# Designing a nanobody against a bacterial NIL domain-containing protein

The target is a bacterial NIL domain-containing protein: MKSPKEKVCERVYLTFPKDLVKEPIVCWLAKKFDIIFNIRGSTVTSEMGLVAIEIEGERGEVEKALQWLRDKGVLVEPIEKNVIE

The starting nanobody, numbered sequentially along its chain: EVQLVESGGGLVQPGGSLRLSCAASGFTFSEHIMSWVRQAPGKGLEWVAVILLSGRLTDYVDSVKGRFTISRDNAKKSLYLQMNSLRAEDTAVYYCARLDYDDLDIYRGGGVRGQGTLVTVSS

Predicted starting complex, target first:
């Protein structure tokens, strides 16, 4: 059982639907949660924005941040990652 | 070794259909965003379609919307492109491309591509 105070680093793909691409969601993510994140890459198509992001913080805080993104309509797709890589 | 092997190309008349397949090996297929890109004779790479991890979200270049459908089967480690109502301007070598977490440049053909399959649309 994983505790909410455990420090984690999550790699995820974020997909912003067209109506969210113009909103400063990443900025608000940084202001609302006690996390550190790094954008590894991004691209935008006519219908969506894609962002590869690495989010670090306490498990409970990271889980809250990811759920907040989902509540805003962002598709959050976690990936299994190699910590050494 | 990471491999992507495309198949299903050929000669087809305008208005016809083809289904392209891509067999993936050497990596965890279900964890990568996948795409199709194409290169027409004498032109650069053009992004065609993208599909997210579960297959439920896709997008296309405007010129193929409504005619092409990208899909994936994560259990079979396979990517597909159903091409309907083909036009002469669809003539190109089509590449299966894997987008890397650290390199999401969809318009430049991703980090890993196969050798391609030729689609020729001609009367």
């Amino acid at each position: 059982m994983k505790s909410p105070k455990e420090k984690v680093c999550e790699r995820v793909y974020l997909t912003f639907p067209k109506d969210l691409v113009k909103e400063p969601i990443v900025c608000w993510l940084a202001k609302k949660f006690d996390i550190i994140f790094n954008i590894r890459g991004s691209t935008v198509t006519s219908e969506m924005g894609l962002v590869a992001i690495e989010i670090e913080g306490e498990r409970g805080e990271v889980e809250k941040a990811l759920q907040w993104l989902r509540d805003k309509g962002v598709l959050v797709e976690p990936i299994e990652k190699n910590v050494i890589e | 070794e990471v491999q992507l092997v495309e198949s299903g190309g050929g000669l087809v008349q305008p208005g016809g259909s083809l289904r392209l397949s891509c067999a993936a090996s050497g990596f965890t297929f279900s964890e990568h965003i996948m795409s199709w890109v194409r290169q027409a004779p004498g032109k650069g790479l053009e992004w065609v379609a993208v599909i997210l991890l579960s297959g439920r979200l896709t997008d296309y270049v405007d010129s193929v919307k409504g005619r092409f459908t990208i899909s994936r089967d994560n259990a079979k480690k396979s990517l597909y492109l159903q091409m309907n109502s083909l036009r002469a301007e669809d003539t190109a070598v089509y590449y299966c491309a894997r987008l890397d977490y650290d390199d999401l440049d969809i318009y430049r053909g991703g980090g890993v591509r196969g050798q391609g399959t030729l689609v020729t649309v001609s009367s």

All structures and binding outcomes here are computed predictions, not laboratory measurements.

## 1. His32Tyr and Tyr101Phe

Q: Binder His32, in CDR1, has no lasting target contact. Tyr101, in CDR3, lies against target Arg11, Tyr13, Arg40, Ala52 and Ile79 and hydrogen-bonds to the backbone of Ile53 and Glu54. What do His32Tyr and Tyr101Phe do together?

A: The variant is predicted to bind far better and becomes the working design. Tyr32 makes no lasting contact either. Phe101 loses the hydrogen bonds but extends its packing to target Val12, Ile53 and Glu54. This site may prefer a ring without a hydroxyl, although neither replacement can take sole credit.

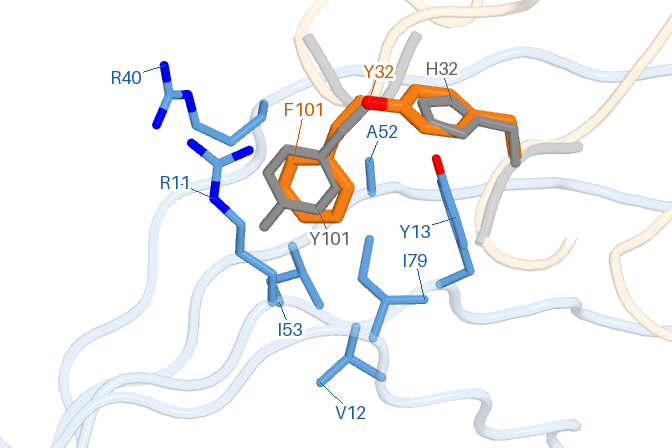
Tyr101Phe and His32Tyr, with old side chains gray, new ones orange, and target residues including Tyr13, Arg40 and Ile79 blue. Throughout, dashed lines are the polar contacts of just the one model drawn; the text goes by what most predictions agree on, which may be fewer bonds.

## 2. Thr58Ala and Phe101Tyr

Q: Binder Thr58, in CDR2, has no persistent partner, while Phe101 sits among the target's strands. What follows from Thr58Ala with Phe101Tyr?

A: A predicted loss, so neither is kept. Ala58 grazes target Met48. Tyr101 regains a hydrogen bond to the backbone of target Ile53 but packs less widely. Burying the hydroxyl may cost more than that bond repays, though Thr58Ala could also contribute.

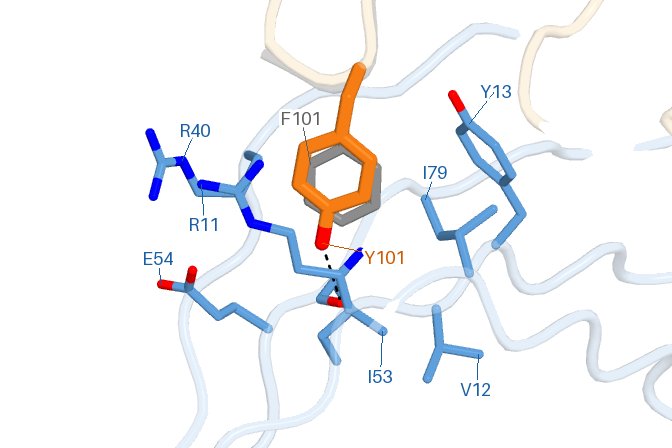
Phe101Tyr among target residues including Val12, Tyr13, Ile53 and Glu54.

## 3. Ile106Gln

Q: Ile106, in CDR3, only brushes target Thr43 and Thr45. How does Ile106Gln fare?

A: It is expected to be a much weaker binder, and Ile106 stays. Glutamine brushes the same threonines, but binder Trp47 leaves target Thr45, and binder Tyr107 loses its hydrogen bond to the backbone of target Val44. Isoleucine may help position its neighbors.

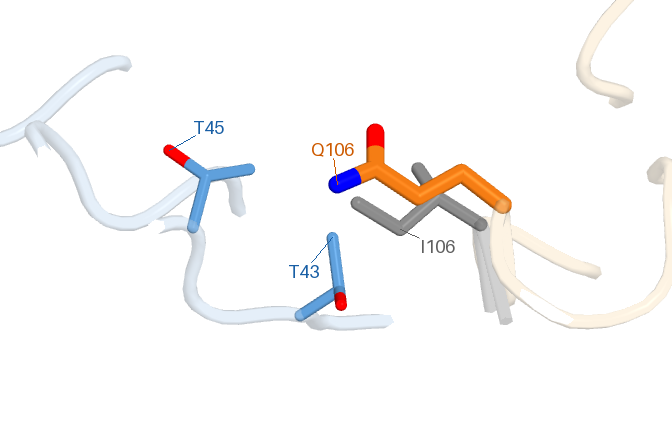
Ile106Gln beside target Thr43 and Thr45.

## 4. Leu53Ile

Q: Leu53, in CDR2, rests against target Tyr13 and Glu77. What happens when Leu53Ile moves the side chain's branch point?

A: This variant is predicted to bind better and becomes the working design. Isoleucine keeps both partners. New hydrogen bonds join the backbone of binder Glu31 to target Tyr13, and binder Ser54 to target Glu77, while binder Phe101 slips off target Glu54. Branching nearer the backbone perhaps seats the loops more favorably.

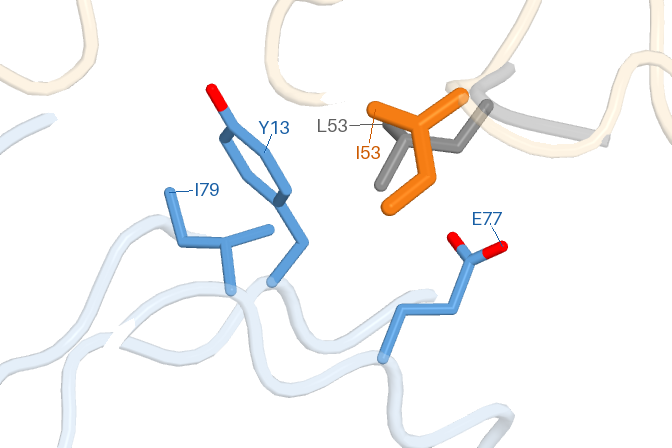
Leu53Ile with target Tyr13, Glu77 and Ile79.

## 5. Leu104Asn

Q: Leu104, in CDR3, covers target Tyr13, Gly41, Ser42, Leu50, Val51 and Ala52. What comes of Leu104Asn, similar in size but polar?

A: A large predicted loss, so Leu104 remains. Asparagine packs only against target Gly41, and binder Glu31 loses its contacts with target Tyr13 and Ile79. An amide is probably a poor cover for this largely nonpolar patch.

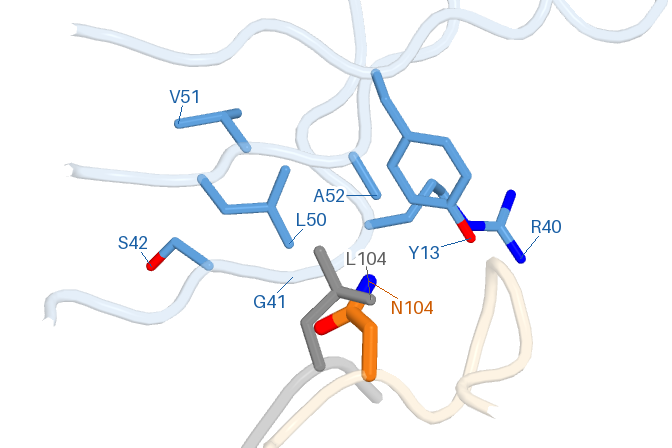
Leu104Asn with target residues including Tyr13, Gly41, Leu50 and Ala52.

## 6. Phe101Gln

Q: Binder Phe101 now contacts target Arg11, Val12, Tyr13, Arg40, Ala52, Ile53 and Ile79. What is the effect of Phe101Gln?

A: The variant is far inferior by the score and is dropped. It cannot be placed reliably on the target, so its contacts are unknown. A flexible, polar side chain presumably cannot stand in for the ring's broad hydrophobic face.

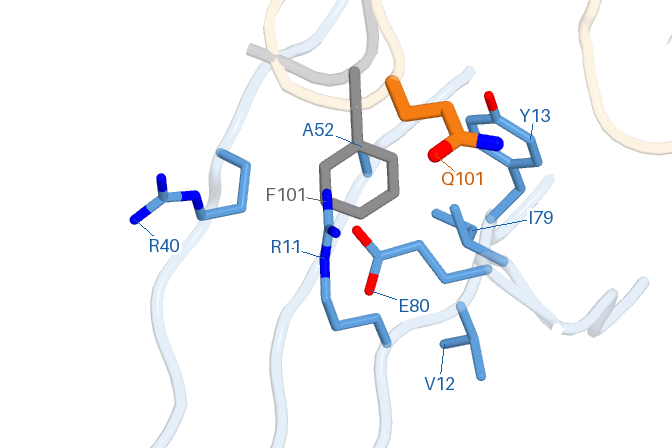
Phe101Gln with target residues including Arg11, Tyr13, Arg40 and Ile79.

## 7. Leu104Ser

Q: Binder Leu104 spans the patch between target Tyr13, Gly41 and Leu50. How does the smaller side chain of Leu104Ser perform?

A: Binding is predicted to be far worse, and leucine is retained. Serine reaches only target Gly41, and a new salt bridge from binder Asp102 to target Arg11 does not compensate. As with asparagine, lost nonpolar coverage is the likely cause.

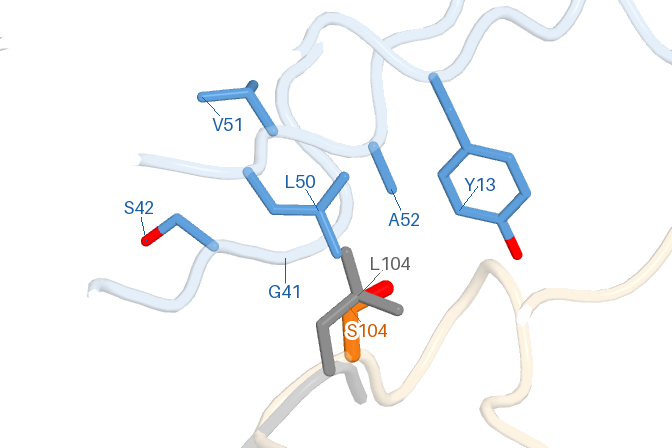
Leu104Ser with target residues including Tyr13, Gly41, Ser42 and Leu50.

## 8. Leu52Ile and Ser54Leu

Q: In CDR2, Leu52 touches target Thr15, Met48 and Leu50, and binder Ser54 hydrogen-bonds to target Glu77. What do Leu52Ile and Ser54Leu bring?

A: Predicted binding is about the same, so the working design stands. Ile52 trades target Leu50 for Glu77, and Leu54 bonds to that glutamate through its backbone. Either both replacements are tolerated or their effects cancel.

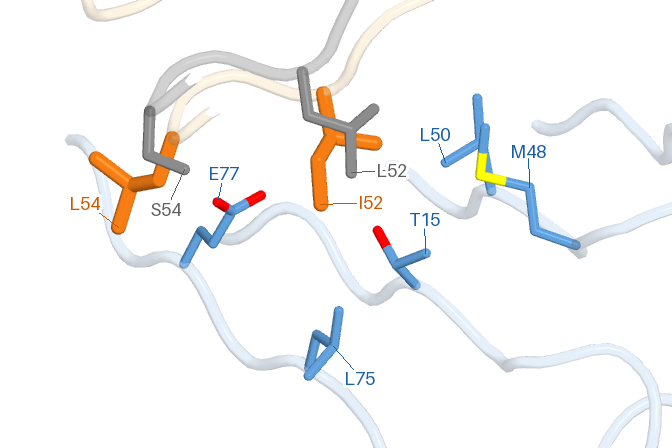
Leu52Ile and Ser54Leu with target Thr15, Met48, Leu50, Leu75 and Glu77.

## 9. Asp102Tyr

Q: Asp102, in CDR3, forms a salt bridge with target Arg40. Where does Asp102Tyr lead?

A: The variant is expected to be a weaker binder and is set aside. Tyrosine lies against target Arg40 and Glu54 and hydrogen-bonds to the latter, but the salt bridge is gone. Beside the target's arginines, negative charge seems worth more than extra packing.

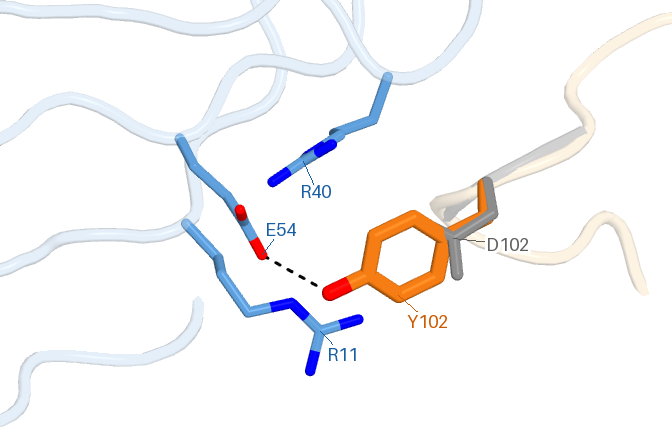
Asp102Tyr near target Arg11, Arg40 and Glu54.

## 10. Asp59His

Q: Asp59, in CDR2, hydrogen-bonds to target Thr45 and Ser46 and to the loop backbone at Ser46 and Glu47. What does Asp59His do?

A: It is predicted to bind worse, so Asp59 stays. Histidine gives up those bonds and leans on target Met48, while binder Lys65 loses its bond to target Ser46. The new packing apparently falls short of replacing the polar network.

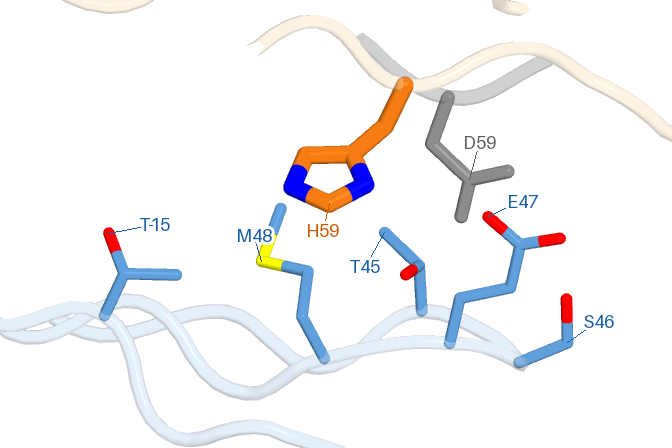
Asp59His with target Thr15, Thr45, Ser46, Glu47 and Met48.

## 11. Phe101Ile

Q: Binder Phe101 fills the space among target Arg11, Tyr13, Arg40 and Ile79. How does Phe101Ile, another hydrophobic choice, compare?

A: The predicted loss is large, and Phe101 is retained. No trustworthy binding arrangement emerges. Hydrophobicity alone appears insufficient, and the site probably needs the ring's flat shape and reach.

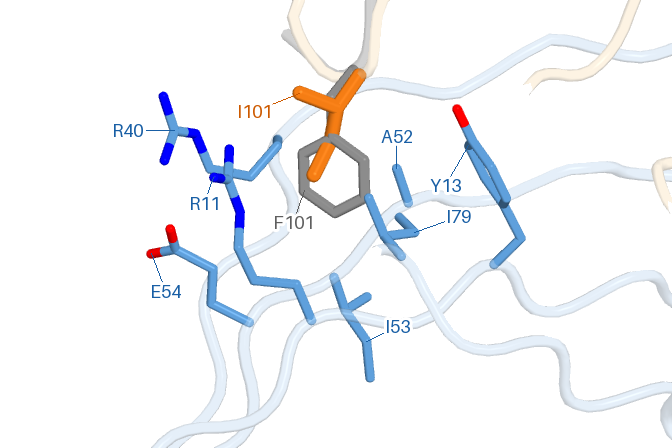
Phe101Ile with target residues including Arg11, Tyr13, Arg40 and Ala52.

## 12. Ser54Arg and Leu104Thr

Q: Binder Ser54 bonds to target Glu77, and binder Leu104 covers the patch around target Leu50. What results from Ser54Arg with Leu104Thr?

A: The pair is inferior by the score and is not carried forward. Arg54 merely skims target Glu77 despite the opposite charge. Thr104 hydrogen-bonds to the backbone of target Ser42 but loses leucine's packing. That resembles the other polar replacements at 104, though the two effects cannot be separated.

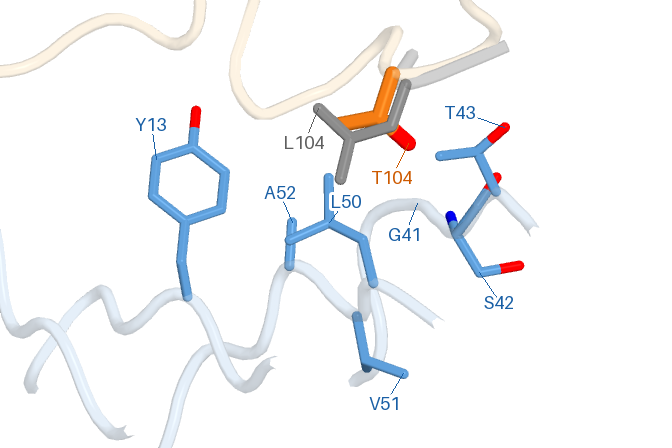
Leu104Thr with target residues including Tyr13, Ser42 and Leu50.

## 13. Ile106His

Q: Binder Ile106 makes only glancing contact with target Thr43 and Thr45. What about Ile106His?

A: A weaker binder is expected, and isoleucine stays. Histidine hydrogen-bonds to target Thr43 and presses against Thr45. Yet binder Trp47 and Tyr107 lose the same contacts as with glutamine, again suggesting that isoleucine supports the surrounding interface.

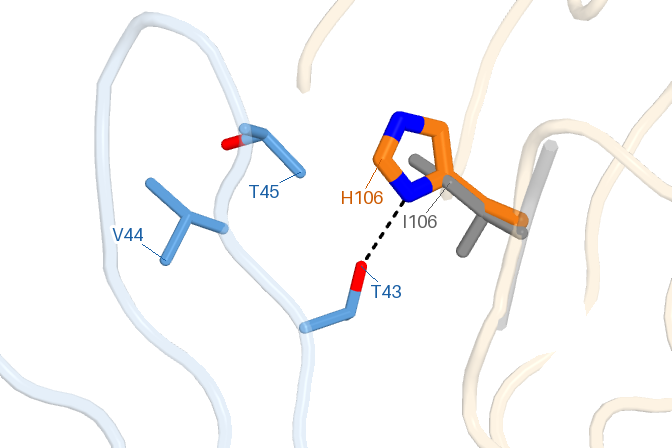
Ile106His beside target Thr43, Val44 and Thr45.

## 14. Asp59Tyr

Q: Binder Asp59 holds target Thr45, Ser46 and Glu47 through hydrogen bonds. How does Asp59Tyr turn out?

A: It is roughly level by the score, and the working design keeps Asp59. Tyrosine loses the bonds but lies across target Thr15, Glu47 and Met48, while binder Ile53 gains contacts with target Glu77 and Ile79. Packing more broadly than histidine may let it offset the lost network.

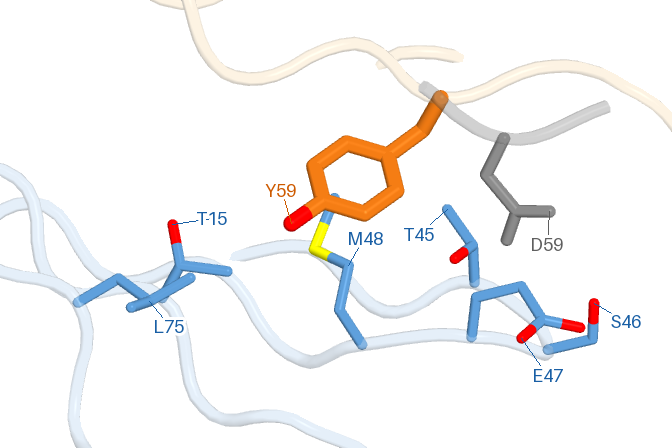
Asp59Tyr with target residues including Thr15, Thr45, Glu47 and Met48.

## 15. Leu52Thr

Q: Binder Leu52 sits against target Thr15, Met48 and Leu50. What happens with the smaller, more polar side chain of Leu52Thr?

A: A predicted gain makes this the working design. Thr52 contacts target Thr15 and Leu75. Binder Arg56 now reaches target Leu75, binder Leu57 meets target Thr15, and the backbone of binder Ser54 bonds to target Glu77. A residue smaller than leucine or isoleucine may let CDR2 settle closer to these strands.

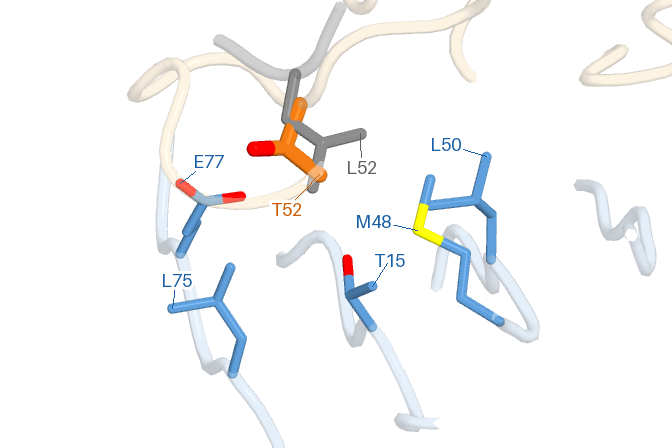
Leu52Thr with target Thr15, Met48, Leu50, Leu75 and Glu77.

## 16. Ile53Trp and Ile106Thr

Q: Binder Ile53 rests on target Tyr13 and Glu77, and binder Ile106 grazes target Thr43 and Thr45. What do Ile53Trp and Ile106Thr produce?

A: The variant is predicted to bind far worse and is discarded. Its placement is too uncertain for contacts to explain why. Tryptophan might crowd the interface, threonine might remove the support at 106, or both.

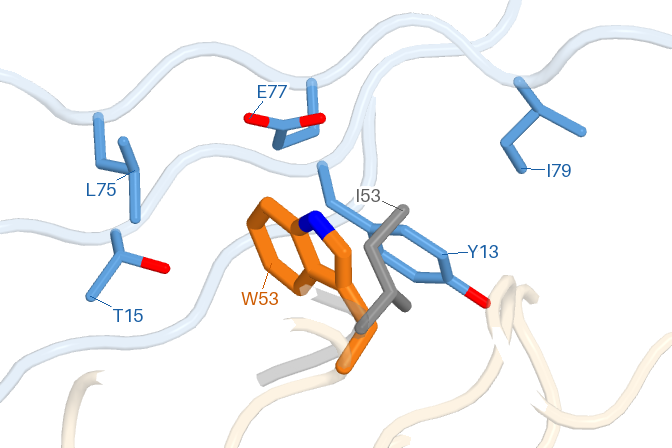
Ile53Trp with target Tyr13, Thr15, Leu75, Glu77 and Ile79.

## 17. Ser54Tyr and Asp102Glu

Q: Binder Ser54 bonds to target Glu77 through both side chain and backbone, and binder Asp102 pairs with target Arg40. What follows from Ser54Tyr with Asp102Glu?

A: Little change is predicted, and neither is adopted. Tyr54 hardly reaches target Glu77. Glu102 forms a salt bridge with target Arg11 and lies along Arg40, but approaches the like charge of Glu54. Keeping an acid near the arginines may preserve what Asp102Tyr loses, although the paired replacements could mask each other.

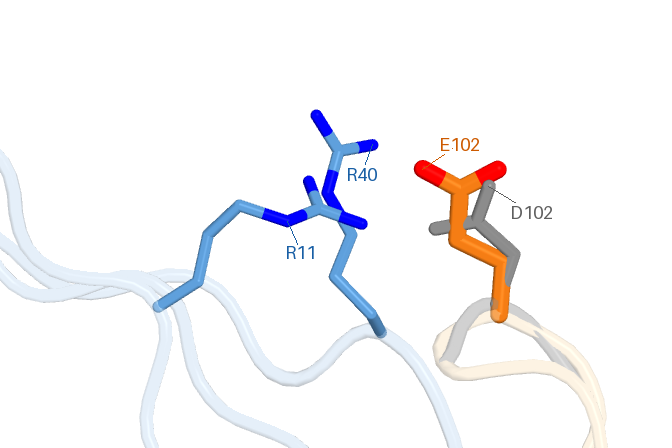
Asp102Glu with target Arg11 and Arg40.

## 18. Asp103Asn

Q: Asp103, in CDR3, has only marginal contact with target Arg40. What does removing its charge through Asp103Asn do?

A: Predicted binding is essentially unchanged, so Asp103 remains. Asparagine is just as peripheral, though binder Leu104 loses contact with target Tyr13. The charge at 103 seems to contribute little.

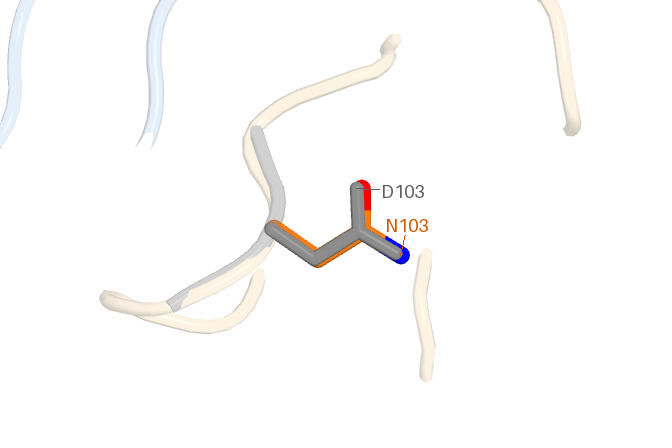
Asp103Asn, with no target residue near enough to be drawn.

## What the predictions favor

The best design overall comes from variant 15. It carries His32Tyr, Leu52Thr, Leu53Ile and Tyr101Phe, has a confidently modelled interface, and is predicted to bind far better than the starting nanobody.

Its sequence is: EVQLVESGGGLVQPGGSLRLSCAASGFTFSEYIMSWVRQAPGKGLEWVAVITISGRLTDYVDSVKGRFTISRDNAKKSLYLQMNSLRAEDTAVYYCARLDFDDLDIYRGGGVRGQGTLVTVSS

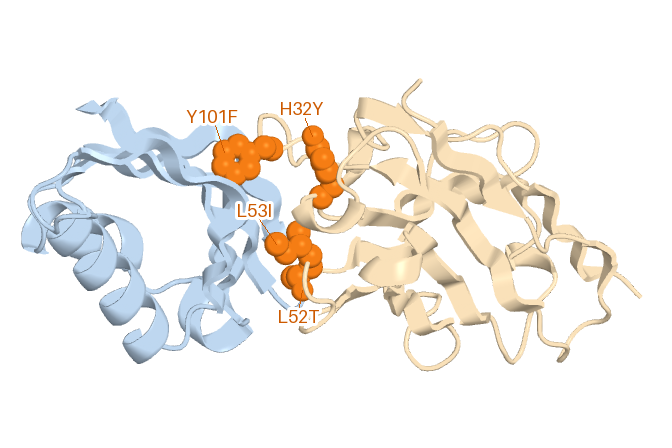
The final complex, with the target pale blue, the binder pale orange, and side chains that differ from the start as orange spheres.

The predictions favor two hydrophobic CDR3 anchors on the target's strands: phenylalanine at 101, among target Arg11, Tyr13, Arg40 and Ile79, and leucine at 104, over target Gly41, Leu50 and Ala52. They also favor an acid at binder position 102 near the target's arginines, and isoleucine at 106 despite its slight direct contact.

In CDR2, they favor compact, beta-branched Thr52 and Ile53, with the loop lying against target Tyr13, Thr15, Leu75 and Glu77. Binder Asp59 supplies hydrogen bonds around target Ser46, although tyrosine does about as well through packing. Binder position 103 tolerates asparagine, and 54 appears permissive, though it is only changed alongside other positions.

The replacements to avoid, by these predictions, are those that remove the ring at 101 and probably those that restore its hydroxyl, along with polar residues at 104 or 106, tyrosine at 102, histidine at 59 and possibly a bulky residue at 53. A new hydrogen bond is no assurance of a predicted gain when it costs nonpolar packing or neighboring contacts.